# Editing a nanobody against fibrinogen-like protein 1

A phenylalanine in a surface loop is the landmark of this site on Drosophila bipectinata fibrinogen-like protein 1, with several side chains of the starting nanobody gathered around it. All structures and changes in binding here are computed, and none is measured.

Target, possibly a single domain: MQLPGSDPLKVVCLSDSELGSGWLMIYRKHYNSPKLNRTYEDFDSGFGDLGTDSIPYYFIGLNRLHILTSGMAHEVILTTFPLGRRRCEHFVIGDRREGFKVKSIANCTGDDIWLSPKQGSKFSTFDQDEDGVPGRNLVKEEGFGWWFDPDMSRISHESDHIGVFIRRTG

Starting nanobody: DVQLQESGGGLVQAGGSLRLSCAASGSVSGIVEMGWWRQAPGKEREFVARIQRDGTKELADSVKGRFTISIDSAENTLALQMNRLKPEDTAVYYCFAVLYLDYWGQGTQVTVSS

Backbone model:
Amino acid sequence: MQLPGSDPLKVVCLSDSELGSGWLMIYRKHYNSPKLNRTYEDFDSGFGDLGTDSIPYYFIGLNRLHILTSGMAHEVILTTFPLGRRRCEHFVIGDRREGFKVKSIANCTGDDIWLSPKQGSKFSTFDQDEDGVPGRNLVKEEGFGWWFDPDMSRISHESDHIGVFIRRTG
Amino acid sequence: DVQLQESGGGLVQAGGSLRLSCAASGSVSGIVEMGWWRQAPGKEREFVARIQRDGTKELADSVKGRFTISIDSAENTLALQMNRLKPEDTAVYYCFAVLYLDYWGQGTQVTVSS
Repeated sequence: MQLPGSDPLKVVCLSDSELGSGWLMIYRKHYNSPKLNRTYEDFDSGFGDLGTDSIPYYFIGLNRLHILTSGMAHEVILTTFPLGRRRCEHFVIGDRREGFKVKSIANCTGDDIWLSPKQGSKFSTFDQDEDGVPGRNLVKEEGFGWWFDPDMSRISHESDHIGVFIRRTG
Repeated sequence: DVQLQESGGGLVQAGGSLRLSCAASGSVSGIVEMGWWRQAPGKEREFVARIQRDGTKELADSVKGRFTISIDSAENTLALQMNRLKPEDTAVYYCFAVLYLDYWGQGTQVTVSS
């Protein structure tokens, strides 16, 4: 699938007997993987390696995510290992001028996941700290780009596979 | 989807051995990790062992030296060899597999009598 305003990027569409069909993967981190400790520019444009010879990692791109979620209504599922699953509606990401913030995320069900993006949180990377925590850089502490906010605090990142998937809603 | 089926559980006296197996079927070509978690009555599920696509293995400290994890890639079958079993190893043992989503088996009971 080729998205408007960007170079072609491979996409992953998933179907699951419990979650249903039509899910688009936007973020994938295997535990212990350093591959999502990337620059703000890399997260803007997207990156990934889905080959069979390596541990896969993936991010669709913040600009692409903004275009997708602003154009049509989407729901989002977040997964963490071992058993965290959280499903939310009205998922919308702002543009770069807004720091790619979570403009909307609502009606969440499922597990309380410490990494759940909160409305208003901006996207942070090791080279652009938007986490709202003076004197700290949560990306440097956790080792991956994310919508960090002051309530998020983890000492270690080796315990989590992180997956994020979106699907259009009617 | 991936379906996982555990086998090999049972009753054993302390000091004994059991070998658990987990057969994976369905969309198995993308599996990047398989392993075992266990849950004792009244306790939360705890990690036991994992093996990654590249052969990397990790075992919980409580089972190191006693348990061995292996995979038969030709049959997509994960195994857990459990030696020198203790009553505290009594639990339901769950097989898991990781692709882009996490999949779990139904579990197999292991009971270690003192």

Numbering runs sequentially along each chain, not by an antibody scheme. That phenylalanine is target F81. Nearby lie target H30, Y31 and H161, facing CDR1 and CDR2, and a largely hydrophobic patch of target V12, L14, M25 and F165, facing CDR3. Every edit is on the binder and is judged against the current lead, initially the starting sequence.

## The histidines and the F81 loop

The first trial is E33->Q in CDR1, and predicted affinity worsens. E33 hydrogen-bonds to target H30 and H161, while glutamine keeps only the H30 bond. Binder R50 and D102 also lose their packing on the target. The amide has a similar reach but no charge, so the carboxylate may be the better partner for H161.

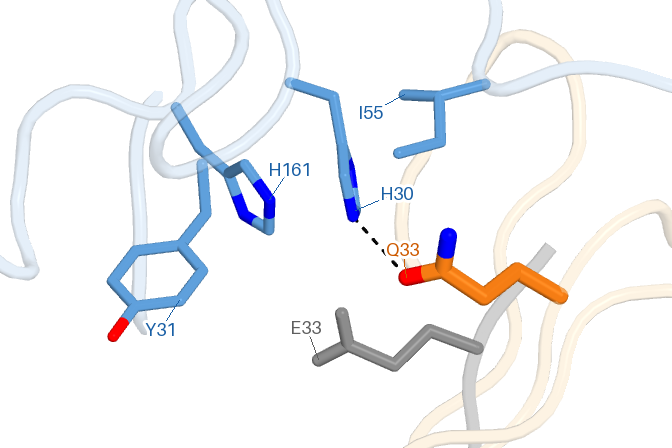
E33->Q near target H30, Y31 and H161, with the old side chain gray, the new one orange and target residues blue. Dashes in these pictures mark polar contacts in a single prediction; some don't hold up in repeat predictions, and the text doesn't count them.

In silico, R50->K in CDR2 with F96->W in CDR3 should lower affinity. R50 lies against target Y31, whereas lysine only grazes target H30. Tryptophan trades target F81 for H161, which binder V98 stops touching. Losing the flat guanidinium or adding a bulkier ring could each be responsible.

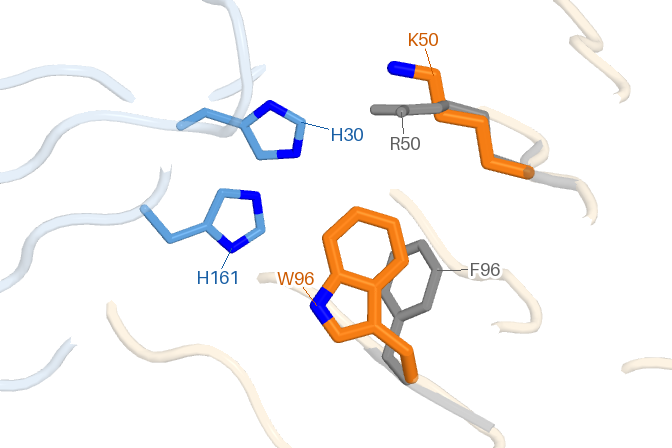
R50->K and F96->W near target H30 and H161, with the old binder laid onto the new pose.

Following E33->V and F96->L, the modelled complex is less stable. Valine rests on target Y31 but cannot hydrogen-bond to either histidine. Leucine still meets target F81, so the lost bonds are the more obvious suspect, though the edits are not separated.

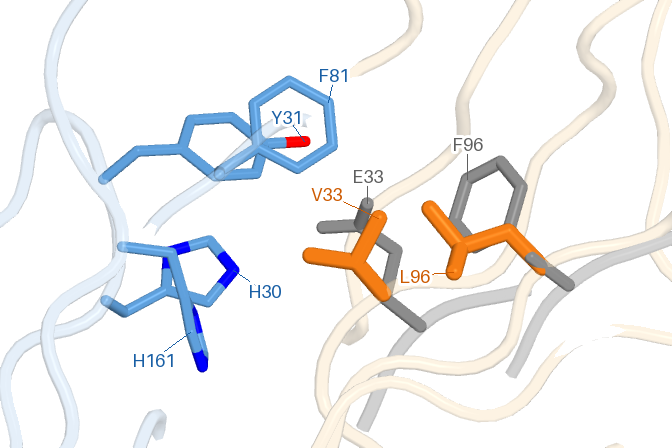
E33->V and F96->L with target H30, Y31, F81 and H161.

With F96->V alone, engagement with the target likely intensifies, and this variant becomes the current lead. Valine keeps the contact with target F81, and new hydrogen bonds appear along CDR3: the Y100 backbone to target R28, D102 to the target L83 backbone, and Y103 to target D16. The gain may come from how the whole loop settles.

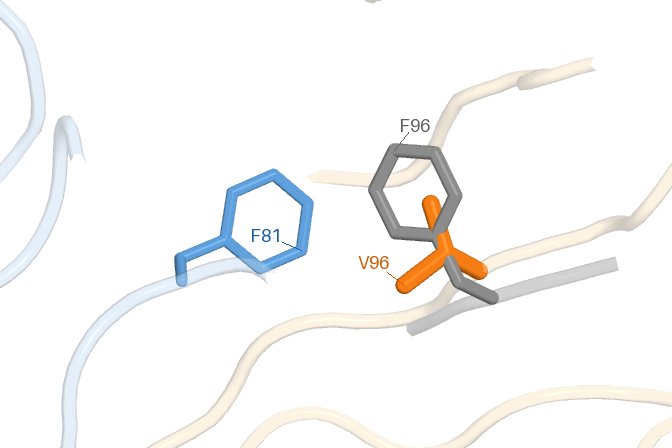
F96->V beside target F81.

The binder with E33->S and R53->K is a far weaker predicted hit than the current lead. Serine hardly reaches target H30 and loses the bond to H161. In CDR2, lysine keeps arginine's hydrogen bond to the target T52 backbone but no longer packs against that residue. Both grips loosen, and neither edit can be blamed alone.

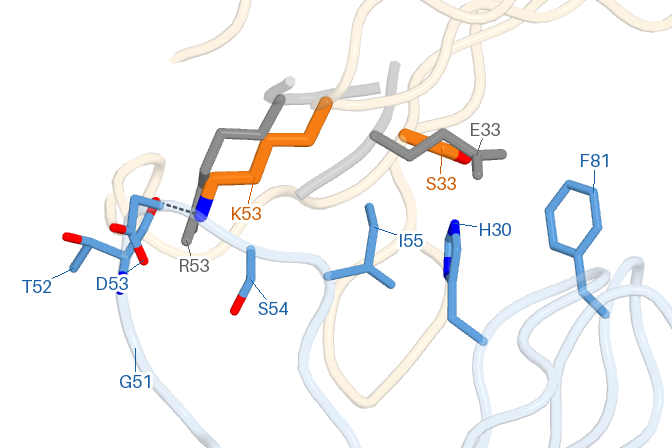
E33->S and R53->K near target H30, T52 and their neighbours.

## The CDR3 face and neighbouring CDR1

With L101->I and D102->L, affinity will probably decrease. Isoleucine keeps target D16, L19 and F165 but lets go of L14. Leucine at 102 still touches target F81, without aspartate's bond to the L83 backbone. Binder V96 and V98 both come off F81, suggesting a wider disturbance of CDR3.

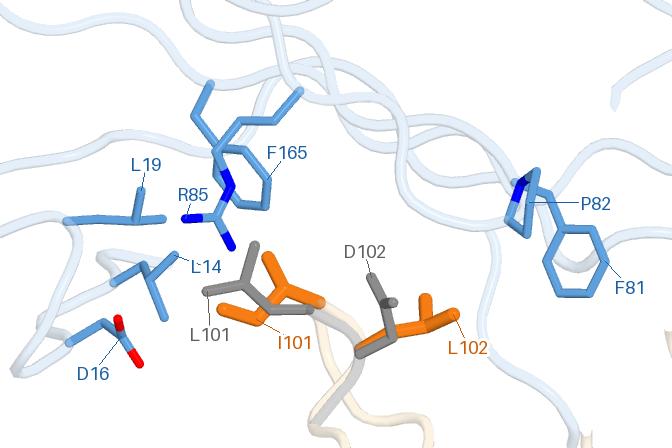
L101->I and D102->L with target L14, D16, L19, F81 and F165.

Next come L101->F and Y103->W, and predicted affinity drops. Phenylalanine keeps all of leucine's partners and adds target R85, while tryptophan swaps a hydrogen bond to target D16 for packing on L14. Binder D102 gains a salt bridge to target R28, but binder D1 loses its bonds to target S17, and E33 its bond to H161. The extra bulk may be displacing useful polar contacts.

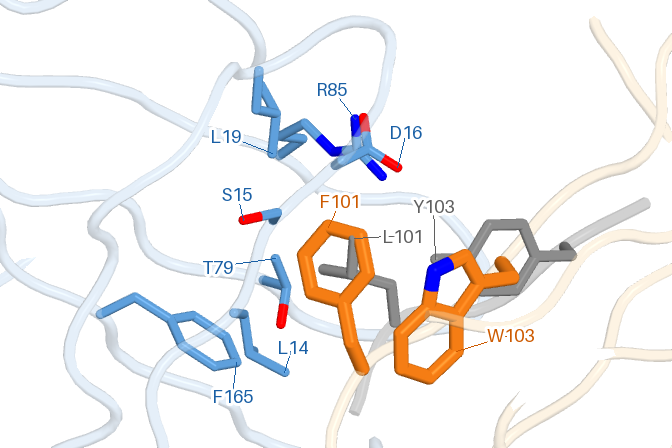
L101->F and Y103->W with target L14, D16, L19, R85 and F165.

According to the model, V32->P with L101->I should raise affinity, and both edits carry forward. Proline in CDR1 keeps target P56 but leaves H30, and isoleucine keeps target L14, D16 and F165 but leaves L19. Binder Q52 gains a hydrogen bond to target H30, and the D102 backbone gains one to target R85, while Y103 loses its bond to D16. Both new residues restrict backbone motion, which might help hold their loops in position.

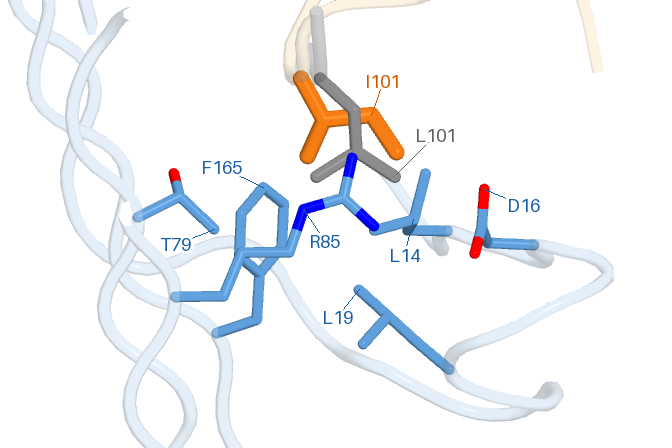
L101->I with target L14, D16, L19, T79, R85 and F165.

After E33->D, the computed complex is much less stable. Aspartate makes no lasting contact, where glutamate bonds to target H30 and H161. The pose shifts, binder D102 takes up H161, and binder R53 loses contacts with target G51 and T52. The charge is unchanged and the side chain is one carbon shorter, so reach appears to matter too.

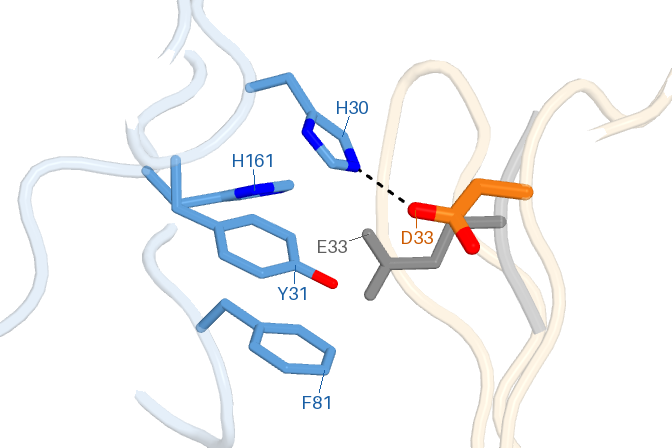
E33->D with target H30, Y31, F81 and H161.

The D102->P variant's engagement likely remains about steady, and the current lead stays. Proline still sits against target F81 but gives up the hydrogen bonds to target L83 and R85. Around target H30, contacts from binder P32 and L99 replace bonds from E33 and Q52. The polar contacts at 102 therefore seem replaceable, at least with proline.

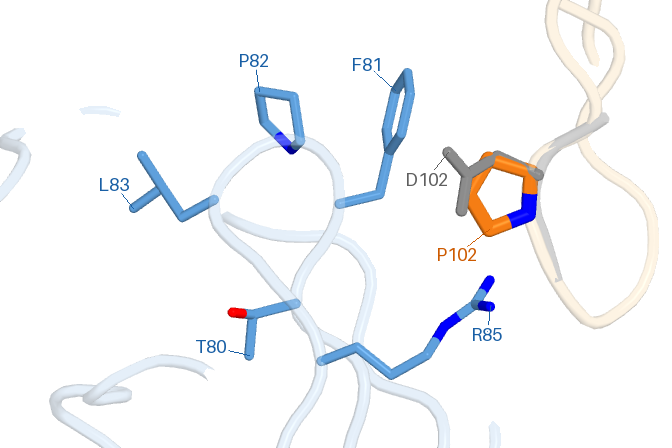
D102->P with target F81, L83 and R85.

The binder with Y100->L and Y103->D is predicted to be a much weaker hit. The model cannot place it with confidence, so no new contacts can be described. In the current lead, Y100 spans target V12, M25, R28, L50, P56 and F165, while Y103 only brushes target L14 and D16. Losing the large ring at 100 is the likelier cause, although an aspartate near target D16 could also be repelled.

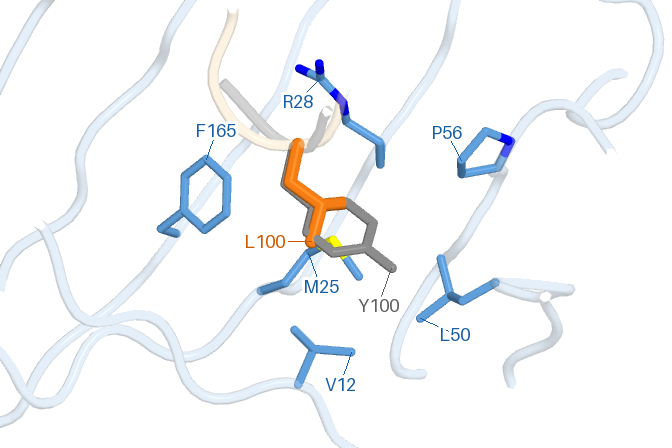
Y100->L with target V12, M25, R28, L50, P56 and F165.

Given V96->Y and V98->I, affinity will probably increase, and the pair enters the current lead. The partners stay the same: target F81 for both positions, plus H161 for 98. Binder P32 and L99 pick up target H30 as E33 and Q52 release it, and binder D54 meets target I55. Larger side chains may fill the space around F81 better, but size cannot be the whole story, since valine earlier outperforms phenylalanine at 96.

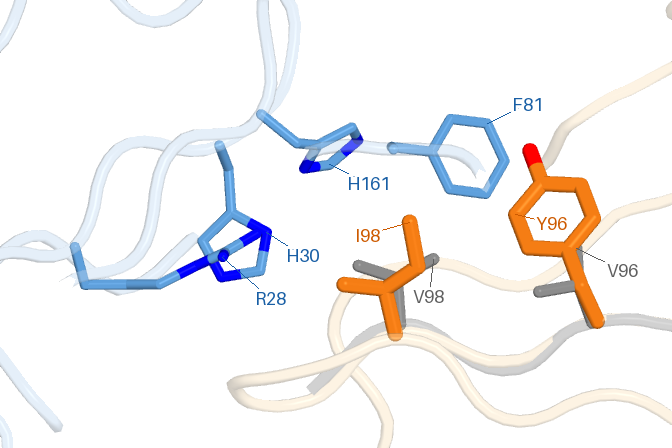
V96->Y and V98->I with target R28, H30, F81 and H161.

For P32->V with Y100->Q, predicted affinity declines. Valine keeps target P56 and exchanges H30 for I55. Glutamine bonds to the target C13 backbone and touches L14 and M25, but abandons most of tyrosine's partners, including V12 and F165. A slim polar side chain probably covers this patch poorly, though the loss of proline may contribute.

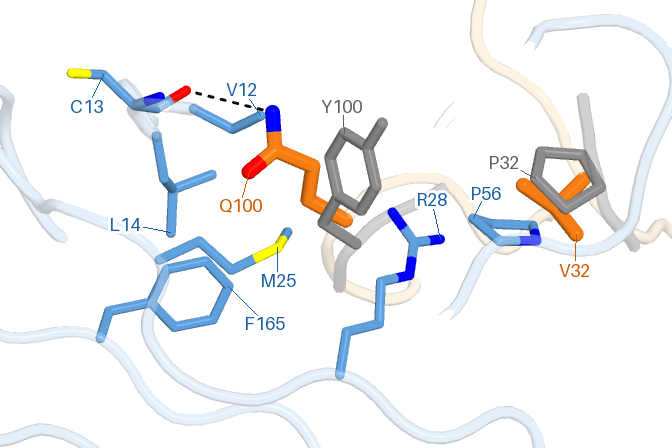
P32->V and Y100->Q with target V12, C13, L14, M25, P56 and F165.

## Target Y31 and the patch beside L14

In silico, E58->M with I101->L should lower affinity sharply. E58 in CDR2 both hydrogen-bonds to target Y31 and lies against it, whereas methionine finds no stable partner. Leucine keeps target D16 and F165 but trades L14 and T79 for L19. Methionine is a poor hydrogen-bond acceptor, which could account for part of the loss.

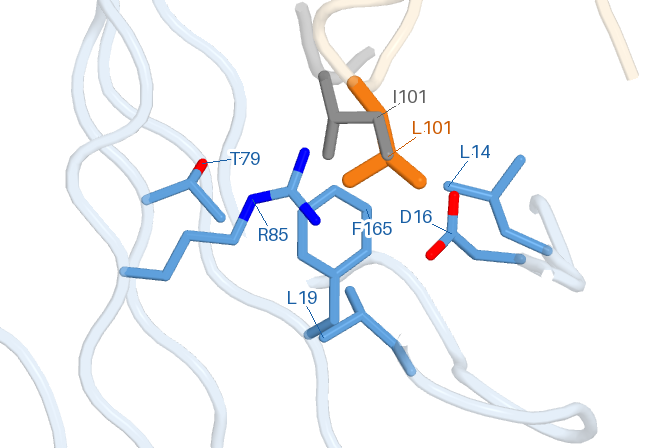
I101->L with target L14, D16, L19, T79 and F165.

Following R50->L, the modelled complex is far less stable. Arginine rests against target Y31, and the shorter leucine holds no contact. Binder E33, R53 and D54 also lose contacts with target H161, G51 and I55, respectively. Arginine's long, flat-ended side chain suits an aromatic neighbour and may help support this whole side of the interface.

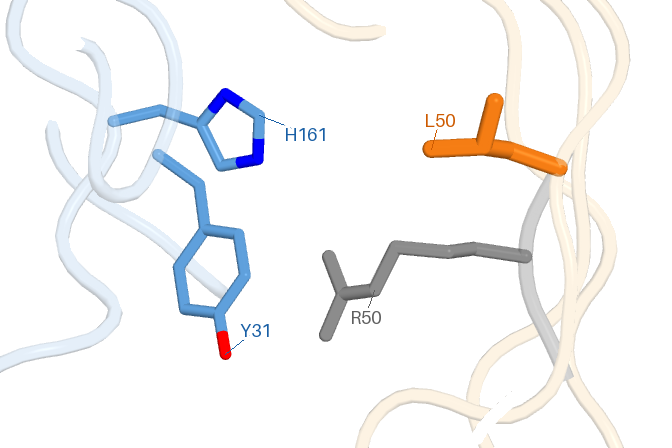
R50->L with target Y31 and H161.

With I101->L alone, engagement likely fades. Leucine retains target L14, D16 and F165 but exchanges T79 for L19. Binder D102 loses its hold on target L83, and Y100 leaves target P56. Isoleucine's branching close to the backbone may position its neighbours better. This decline is smaller than when E58->M accompanies it, suggesting that E58 makes its own contribution.

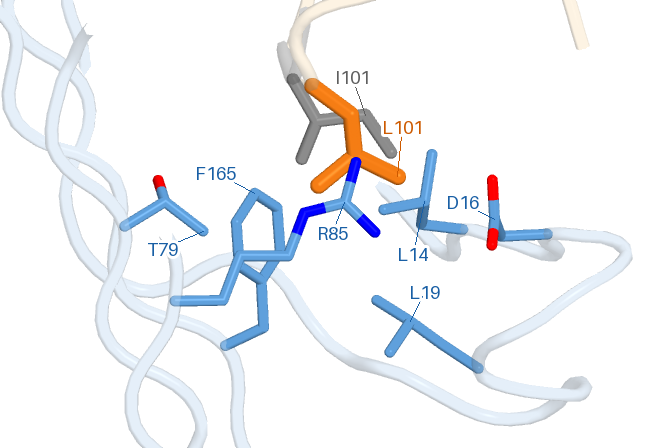
I101->L with target L14, D16, L19, T79, R85 and F165.

## What this target wants

The best design carries V32->P, F96->Y (by way of valine), V98->I and L101->I. It is predicted to bind far better than the start, with a confidently modelled interface.

Final nanobody: DVQLQESGGGLVQAGGSLRLSCAASGSVSGIPEMGWWRQAPGKEREFVARIQRDGTKELADSVKGRFTISIDSAENTLALQMNRLKPEDTAVYYCYAILYIDYWGQGTQVTVSS

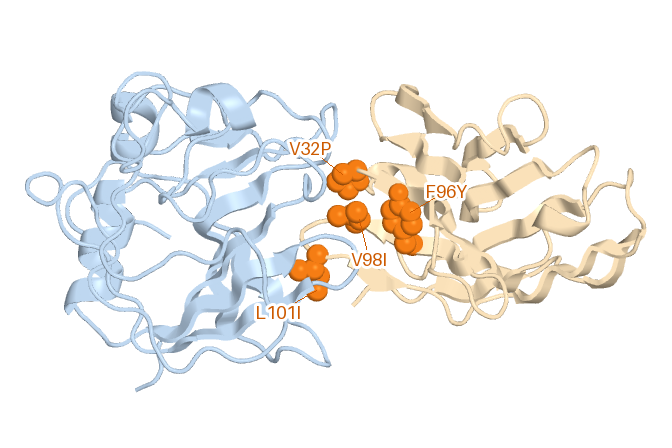
The final complex, with the target pale blue, the binder pale orange and side chains that differ from the start as orange spheres.

The predictions favor a CDR3 that covers two hydrophobic surfaces. Binder Y100 spreads its ring over target V12, M25 and F165, with isoleucine preferred to leucine next door at 101. Binder Y96 and I98, supported only as a pair, surround target F81 alongside the untested framework residues W37 and W104. Position 102 accepts aspartate or proline.

On the other side, the predictions favor long, charged side chains: glutamate at binder 33 to reach target H161, and arginine at 50 and probably glutamate at 58 for target Y31. Proline at 32 and arginine at 53 also look worth keeping, though neither is tested alone.

The edits to avoid are those that shorten or neutralize binder E33 or R50, or remove the ring at 100. Extra aromatic bulk at 101 and 103 together is also disfavored, even though it adds contacts.